Side-chain edits in a nanobody against a bacterial Pleckstrin homology domain-containing protein

Our target is a bacterial Pleckstrin homology domain-containing protein from Lactobacillaceae.

Here is the target sequence: MYNQITITPTELIVSPAGLDRLWAMKGAIRVPWRHVTGIFRDQGAFEERKGFRLPGTAIPGLYYAGSFFYDGQRRFYNVRRNSPIVVITLINEGYDRLILSVENPATVIERVTGHLLNEA

And here is the starting nanobody, numbered sequentially along its chain: QVQLVESGGGLVQAGGSLRLSCAASGFLSSIFSINWFRRAPGKEREFVAAIKLSDDSTFYTDSVQGRFTISRDHAKNTVSLQMNSLRPEDTAVYYCAALVVGPDSVRFYWGQGTRVTVSA

Predicted starting complex, target first:
């Protein structure tokens, strides 16, 4: 189950996939493009230290879902073991990073790159 | 991978001028643009100016257009921001930022910031 990344002229929209009850607690995450500072692929993000788990769902060994606080940052994870993972970095938002399993990371990165290179 | 060091901040009276400098080191061939952002007290970090390294084209936010000039010294790998006709609302911490594009990434690398204070 993969997160859906929607690209609009004004916003990056993340619709967390998988357990419907999880997204009902968090809803879609909408970020204006001026608050997006990067995207990169990071397969090591599944095993990395995630810090203090905030209220939400986390399933040991299979996937991580929810909000984490680490190194002064609030991070949203919705990742599965052995999946393509992207990290989206943000400024001026409630999360500093979104760490997400996506079906087609190259396509998402290419689209986000287009927007970041055309900002002004 | 890319390190940025800002200099040139300080205290200046309204109507005065300052010149900020940004020295870049590391993997410089991957940099798409060098940018200045600023964060005023109690406000979001915002874009100020950019120079594209491929052709030296420049971009400015509306509030600084005509007052600020971004320029590049190819021999020294530095980028400068000449700030003229300064106003109290220009008071902020100014950040140099490199937008770096890789095969599976696009992201900003940030300097530590330099403080600019414009007194009435």
């Amino acid at each position: 189950m993969y997160n859906q990344i929607t690209i609009t002229p004004t916003e990056l929209i993340v619709s967390p996939a998988g357990l419907d009850r999880l997204w009902a607690m968090k809803g879609a995450i909408r970020v204006p493009w001026r608050h997006v500072t990067g995207i990169f692929r990071d397969q090591g993000a599944f095993e990395e230290r995630k810090g203090f788990r905030l209220p939400g769902t986390a399933i040991p060994g299979l996937y991580y879902a929810g909000s984490f606080f680490y190194d002064g940052q609030r991070r949203f994870y919705n990742v599965r073991r052995n999946s393509p993972i992207v990290v989206i970095t943000l400024i001026n938002e409630g999360y500093d990073r979104l760490i997400l399993s996506v079906e087609n990371p190259a396509t998402v990165i290419e689209r986000v790159t287009g927007h970041l290179l055309n900002e002004a | 991978q890319v390190q940025l060091v800002e200099s040139g901040g300080g205290l200046v009276q309204a109507g005065g001028s300052l010149r900020l400098s940004c020295a870049a080191s590391g993997f410089l061939s991957s940099i798409f643009s060098i940018n200045w952002f600023r964060r005023a007290p109690g406000k979001e970090r915002e874009f100020v100016a950019a120079i594209k390294l491929s052709d030296d084209s420049t971009f400015y936010t509306d509030s600084v257009q005509g007052r600020f000039t971004i320029s590049r010294d190819h021999a020294k790998n530095t980028v400068s921001l000449q700030m003229n006709s300064l106003r109290p609302e220009d008071t902020a911490v100014y950040y140099c930022a490199a937008l770096v594009v890789g095969p599976d990434s696009v992201r900003f690398y940030w300097g530590q910031g330099t403080r600019v204070t414009v007194s009435a």

Every structure and binding outcome we discuss is a computed prediction, and none has been measured.

We begin with two edits to the nanobody's CDR3 loop, Leu99Lys and Val106Leu. Their predicted effect on binding is positive. Leu99 only grazes the target's Leu116 and Leu117, whereas lysine hydrogen-bonds to the backbone of target Leu116 and Glu119. A helix ends here, and its exposed carbonyls plausibly suit a positively charged amine. Leu106 keeps valine's backbone hydrogen bond with target Ile39 and its packing against Thr113 and Leu116, and also reaches Leu117.

Elsewhere, binder Phe37 and Phe59 gain contact with target Ile91 and Ala120, respectively, while hydrogen bonds from binder Glu44 to target His35 and binder Asp104 to target Arg41 disappear. Binder Arg107 also stops sitting close to the like charge of target Arg97. We cannot divide the credit between the edits, and both go forward in our reference, the best design so far, on which each new variant is built and against which it is judged.

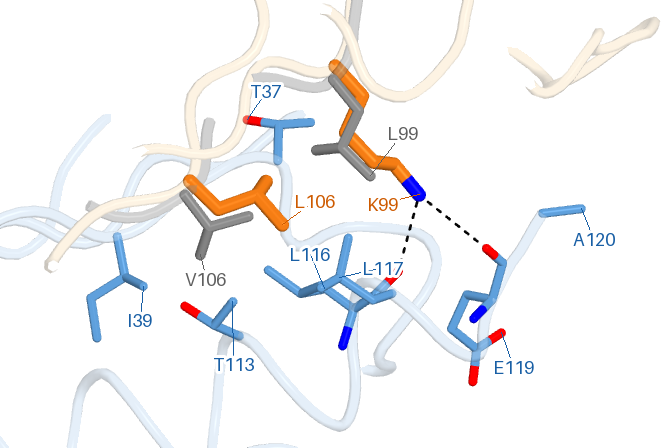
Leu99Lys and Val106Leu are shown near target Ile39, Leu116, Leu117 and Glu119, with old side chains in gray, new ones in orange and target residues in blue. Throughout, dashed lines are the polar contacts of just the one model drawn; only those that persist from model to model count as bonds in the text.

Next come Ser105Leu and Leu106Phe. Their modelled effect is strongly detrimental. In the reference, binder Ser105 rests against target Phe40, and binder Leu106 lies between a target strand and the helix. The variant cannot be placed reliably on the target, so we have no new contacts to read. The added bulk may be more than this space accepts.

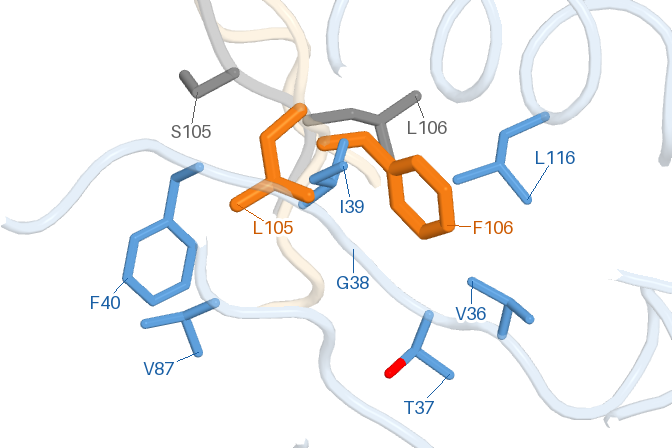
Ser105Leu and Leu106Phe are laid onto the reference pose beside target Ile39, Phe40 and Leu116.

Now take Asp104Tyr with Arg107Phe. Per the model, this pair probably impairs recognition of the target severely. Binder Asp104 only brushes target Ile39, Phe40, Arg41 and Ile109, while binder Arg107 lies against Phe40. We might expect a phenylalanine to stack there, but no dependable binding arrangement emerges. Perhaps the loop does not tolerate exchanging its charged side chains for aromatic rings.

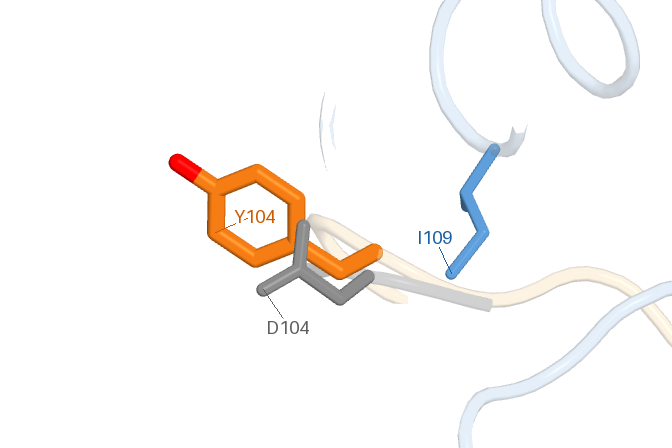
Asp104Tyr is shown beside target Ile109.

With Leu106Asp and Phe108Leu applied, binding is expected to be greatly reduced. Binder Phe108 normally packs against target Thr37 and shares a backbone hydrogen bond with it, but this variant has no trustworthy placement. Aspartate at 106 would put a charge against the target's helix leucines, where shedding water is costly. That is a reasonable suspect, although either edit could contribute.

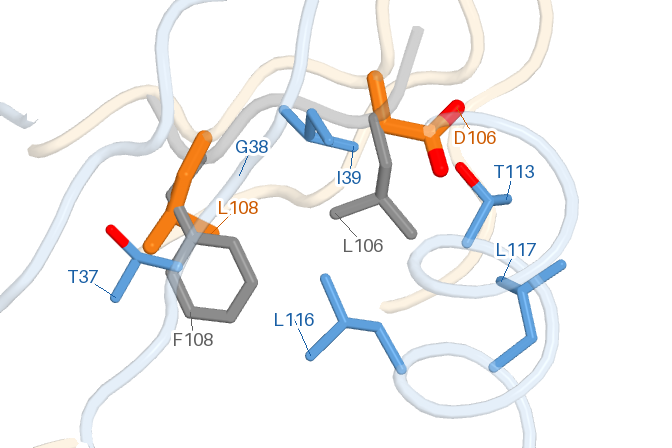
Leu106Asp and Phe108Leu are overlaid on the reference pose near target Thr37, Ile39, Thr113 and Leu116.

Suppose we pair Lys99His with Phe108Leu. The computed effect on binding is strongly negative. The model cannot settle on how the proteins meet. Histidine is shorter than lysine and mostly uncharged, so it may be unable to replace the hydrogen bonds to the backbone of target Leu116 and Glu119.

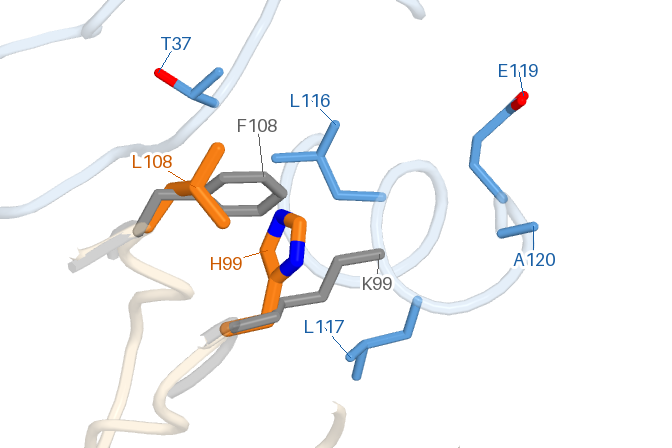
Lys99His and Phe108Leu are laid onto the reference pose near target Thr37, Leu116 and Glu119.

The next variant carries Lys99Ile and Leu106Asn. Their predicted effect is highly detrimental. With the complex again uncertain, we can only reason from the old contacts. Isoleucine has no side-chain donor for the target backbone, and asparagine brings a polar amide to where leucine meets target Leu116 and Leu117.

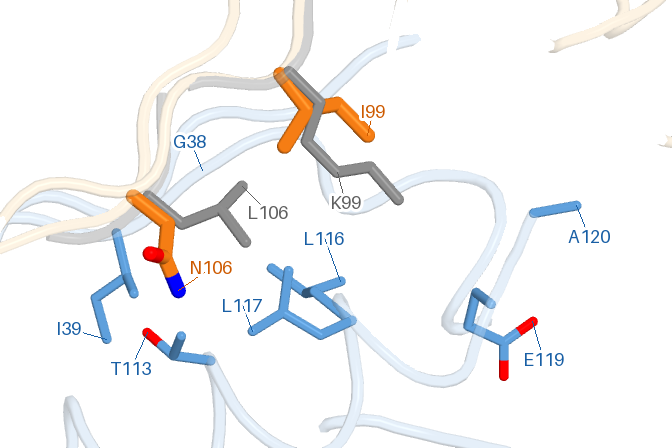
Lys99Ile and Leu106Asn appear on the reference pose with target Ile39, Leu116, Leu117 and Glu119.

What about Asp104Arg with Leu106Gln? According to the model, they probably do great harm to recognition. No reliable pose is found. Arginine at 104 could bring a positive charge near target Arg41, and glutamine at 106 would present a polar group to a largely hydrophobic surface. We cannot separate these possibilities.

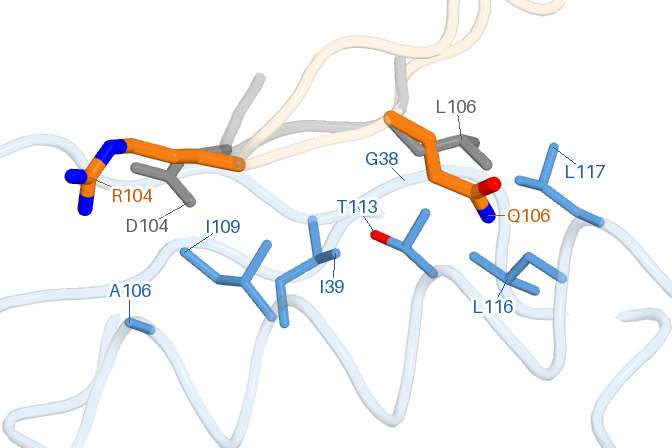
Asp104Arg and Leu106Gln are overlaid on the reference pose near target Ile39, Ile109, Thr113 and Leu116.

With Lys99Ile and Ser105Val in place, predicted binding falls sharply. This time the nanobody sits differently on the target. Binder residue 99 trades its hydrogen bonds at the helix end for packing against target Phe69, and residue 105 leaves target Phe40 for a faint contact with Arg74. One reading is that the lysine helps hold the original arrangement, though valine may also disturb it.

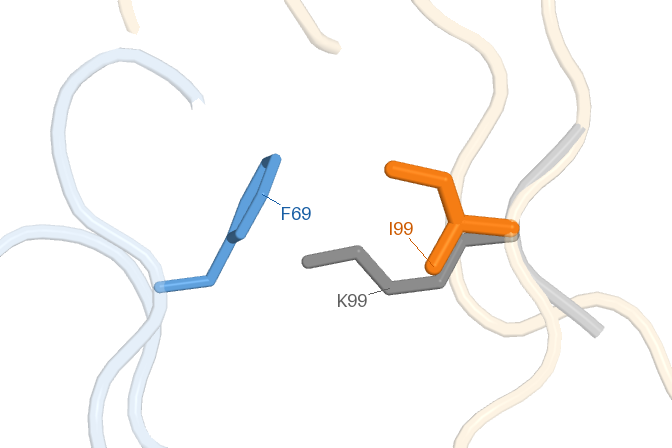
Lys99Ile is shown beside target Phe69, with the reference binder laid onto the variant's pose.

Now we combine Phe32Ser, in CDR1, with Phe108Leu. The modelled effect on binding is about neutral, and the reference stays. Ser32 loses most of phenylalanine's contact with target Leu117. Leu108 still packs against target Thr37, without the backbone hydrogen bond, and binder Lys52 and Lys99 gain packing against target Ala120. Since Leu108 is tolerated here, Asp106 and His99 become the likelier culprits in the earlier variants that carry it.

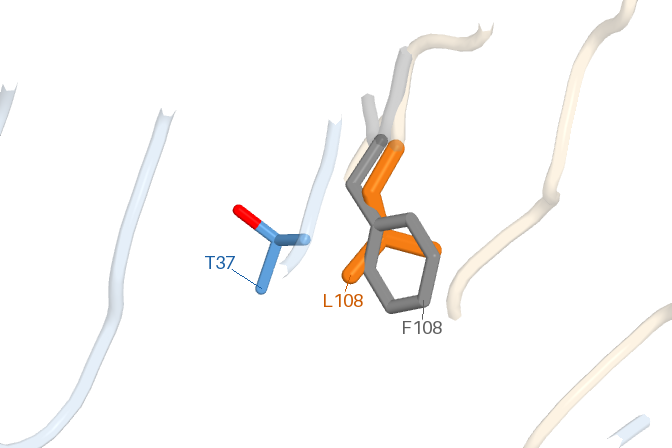
Phe108Leu is shown next to target Thr37.

Back in CDR3, we have Arg107Asn and Phe108His. Their computed effect is very unfavorable. The variant has no convincing position on the target. Asparagine may be too short to lie across target Phe40 as arginine does, and histidine offers target Thr37 a smaller, more polar ring.

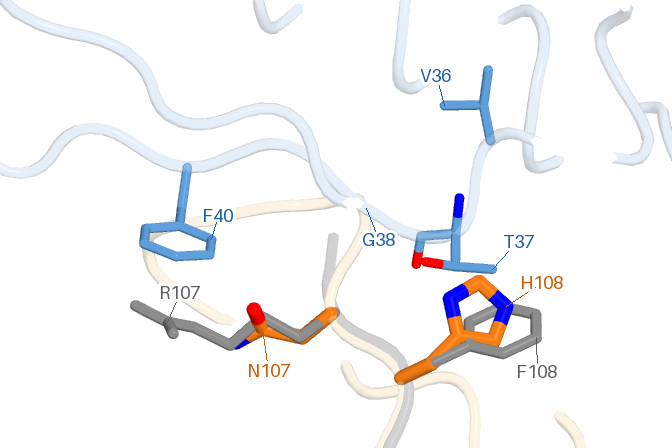
Arg107Asn and Phe108His are laid onto the reference pose beside target Thr37, Gly38 and Phe40.

Consider Asn35Leu, in CDR1, together with Asp104Ser. Per the model, these edits probably enhance recognition of the target. The contacts do little to explain why. Before and after, binder residue 35 only skims target Ala120, and residue 104 only skims target Ile39, Phe40, Arg41 and Ile109. Binder Ala50 does gain packing against target Ala120, which may reflect a subtle adjustment of the fit. Both edits are carried forward, joining Lys99 and Leu106 in the new reference.

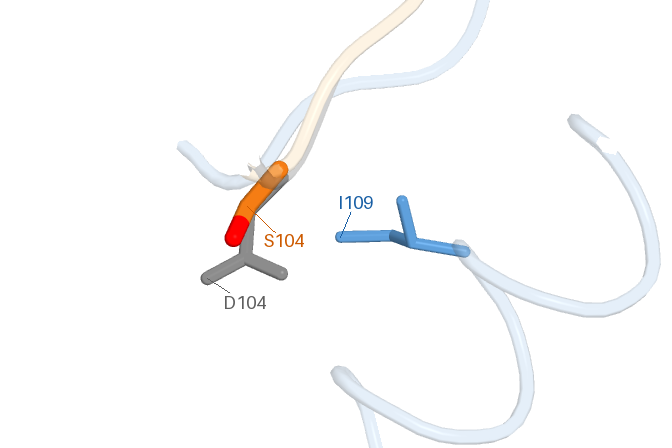
Asp104Ser is shown beside target Ile109.

With Ser30Gly and Leu106Val applied, binding is predicted to be roughly maintained. Binder residue 30, in CDR1, has no lasting contact with the target in either form. Val106 keeps the backbone bond to target Ile39 and the packing against Thr113 and Leu116, but falls short of Leu117. Binder Ala50 loses its contact with target Ala120, and binder Phe108 its backbone bond with target Thr37, apparently at little cost. We keep the reference.

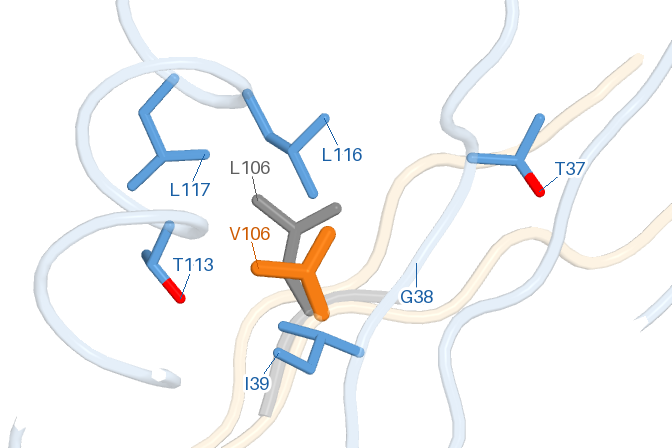
Leu106Val is shown among target Ile39, Thr113, Leu116 and Leu117.

Next, Leu35Met accompanies Leu106Val. The expected effect on binding is essentially neutral. Methionine, like leucine, hardly meets target Ala120, and valine again gives up target Leu117. Neither edit is kept, but either branched hydrocarbon seems to serve at 106. That suggests, without proving it, that Lys99 supplies much of the gain in our first variant.

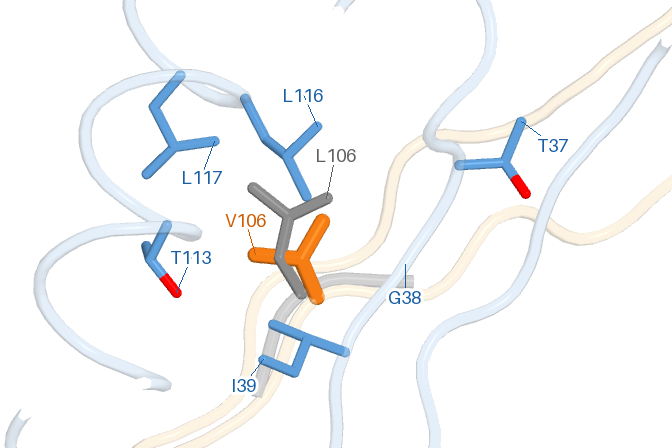
Leu106Val appears with target Gly38, Ile39, Thr113, Leu116 and Leu117.

We turn to Phe32His and Arg107Leu. Their predicted effect is strongly detrimental. Yet His32 still packs against target Leu117, and Leu107 against target Phe40. The visible losses lie at target Ala120, which no longer packs with binder Ala50 or accepts a backbone hydrogen bond from binder Lys99. These changes only partly explain so large a drop, and they remind us that keeping a local contact does not make an edit harmless.

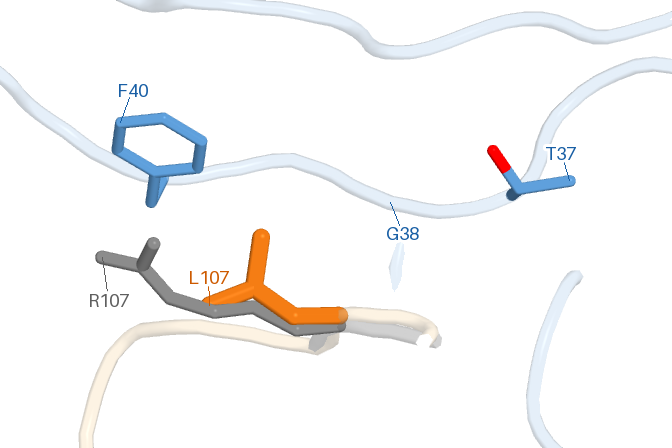
Arg107Leu is shown near target Thr37, Gly38 and Phe40.

How about Arg107Gln with Phe108Tyr? Per the model, they probably leave recognition intact. Gln107 lies against target Phe40, and Tyr108 keeps both the packing and the backbone bond with target Thr37, although binder Val101 loses contact with target Leu117. So a positive charge at 107 appears dispensable, and a long side chain with a polar tip may be enough. The reference is unchanged.

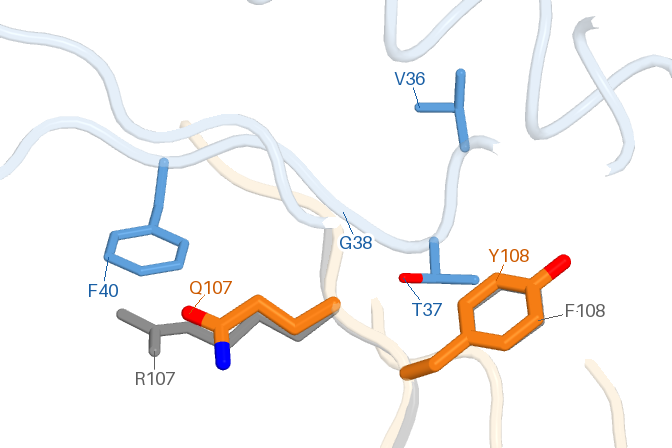
Arg107Gln and Phe108Tyr are shown with target Val36, Thr37, Gly38 and Phe40.

With Ser33Asn in CDR1 and Leu106Val applied, modelled binding is reduced. Where Ser33 scarcely reaches target Ala120, asparagine hydrogen-bonds to its backbone. Val106 loses target Leu117 and picks up Gly38. Meanwhile, binder Ala50 loses its packing against target Ala120, and binder Phe108 its backbone bond with target Thr37. We have seen both valine and those losses tolerated, so suspicion falls on Asn33 despite its new bond, though the contacts offer no clear mechanism.

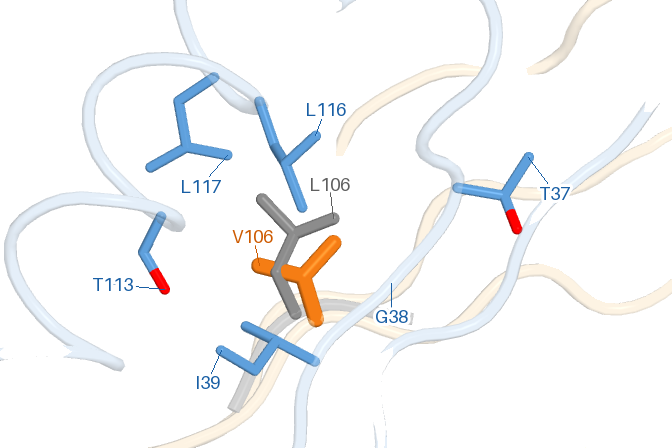
Leu106Val is drawn with target Gly38, Ile39, Thr113, Leu116 and Leu117.

Now take Phe59Ile, in CDR2, with Arg107Ser. The computed effect on binding is strongly negative. In the reference, binder Phe59 rests against target Ala120 and binder Arg107 against target Phe40. Smaller side chains could weaken both contacts at once, but the predicted complex is too uncertain for us to check.

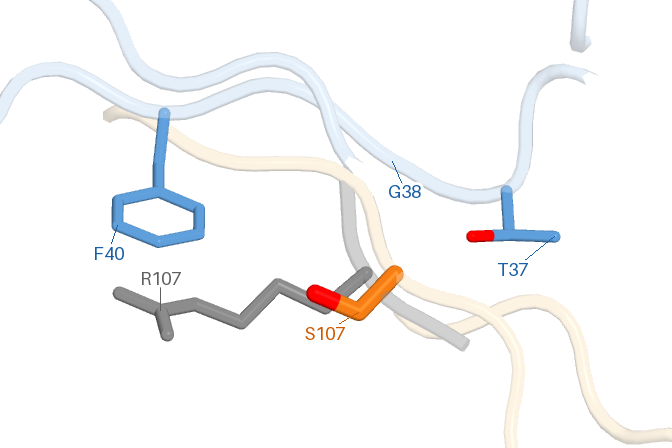
Arg107Ser is shown near target Thr37, Gly38 and Phe40.

Another variant joins Leu106Val with Phe108Tyr. The predicted effect is close to neutral. Val106 keeps its backbone bond with target Ile39 and again exchanges contact with Leu117 for Gly38. Tyr108 packs against target Thr37 but loses the backbone bond there, further evidence that this bond can be spared. Neither edit goes forward.

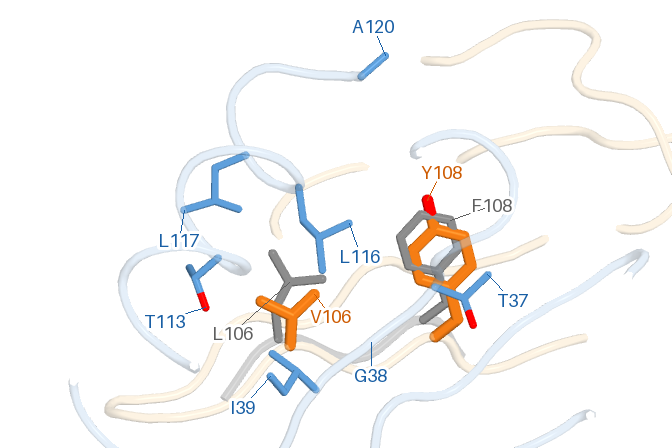
Leu106Val and Phe108Tyr are shown with target Thr37, Gly38, Ile39, Thr113 and Leu116.

The best design overall therefore carries Asn35Leu, Leu99Lys, Asp104Ser and Val106Leu. It is predicted to bind far better than the starting nanobody, and its interface is modelled with confidence.

Here is its sequence: QVQLVESGGGLVQAGGSLRLSCAASGFLSSIFSILWFRRAPGKEREFVAAIKLSDDSTFYTDSVQGRFTISRDHAKNTVSLQMNSLRPEDTAVYYCAAKVVGPSSLRFYWGQGTRVTVSA

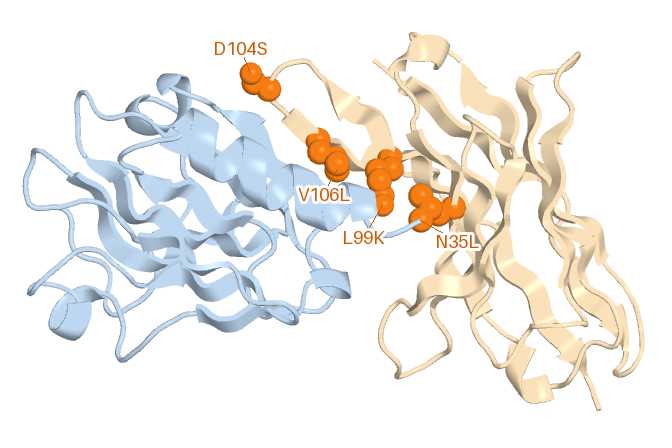
The whole final complex is shown with the target in pale blue, the binder in pale orange and the side chains that differ from the start as orange spheres.

So what does this target want from a binder? The predictions favor a CDR3 that pairs its backbone with the target strand around Ile39 while packing against the neighboring helix. At binder position 106 they favor leucine or valine, facing target Thr113 and Leu116. At 99 they favor lysine, which reaches the backbone of target Leu116, Glu119 and Ala120. Position 107 seems to need a long, polar-tipped side chain, arginine or glutamine, against target Phe40, while 108 can accept phenylalanine, tyrosine or leucine against target Thr37. Around this core, the favored binder has small serines at 104 and 105, leucine or methionine at 35, Ala50 and Phe59 against target Ala120, and framework Glu44 and Arg45 beside target Asn92.

The predictions disfavor binders with polar, charged or aromatic residues at 106, histidine or isoleucine at 99, and short or wholly hydrophobic residues at 107. They also disfavor those with bulky residues at 104, larger hydrophobic ones at 105, asparagine at 33 or isoleucine at 59. Because every edit comes with a partner, each of these preferences remains an inference from how the pairs fare.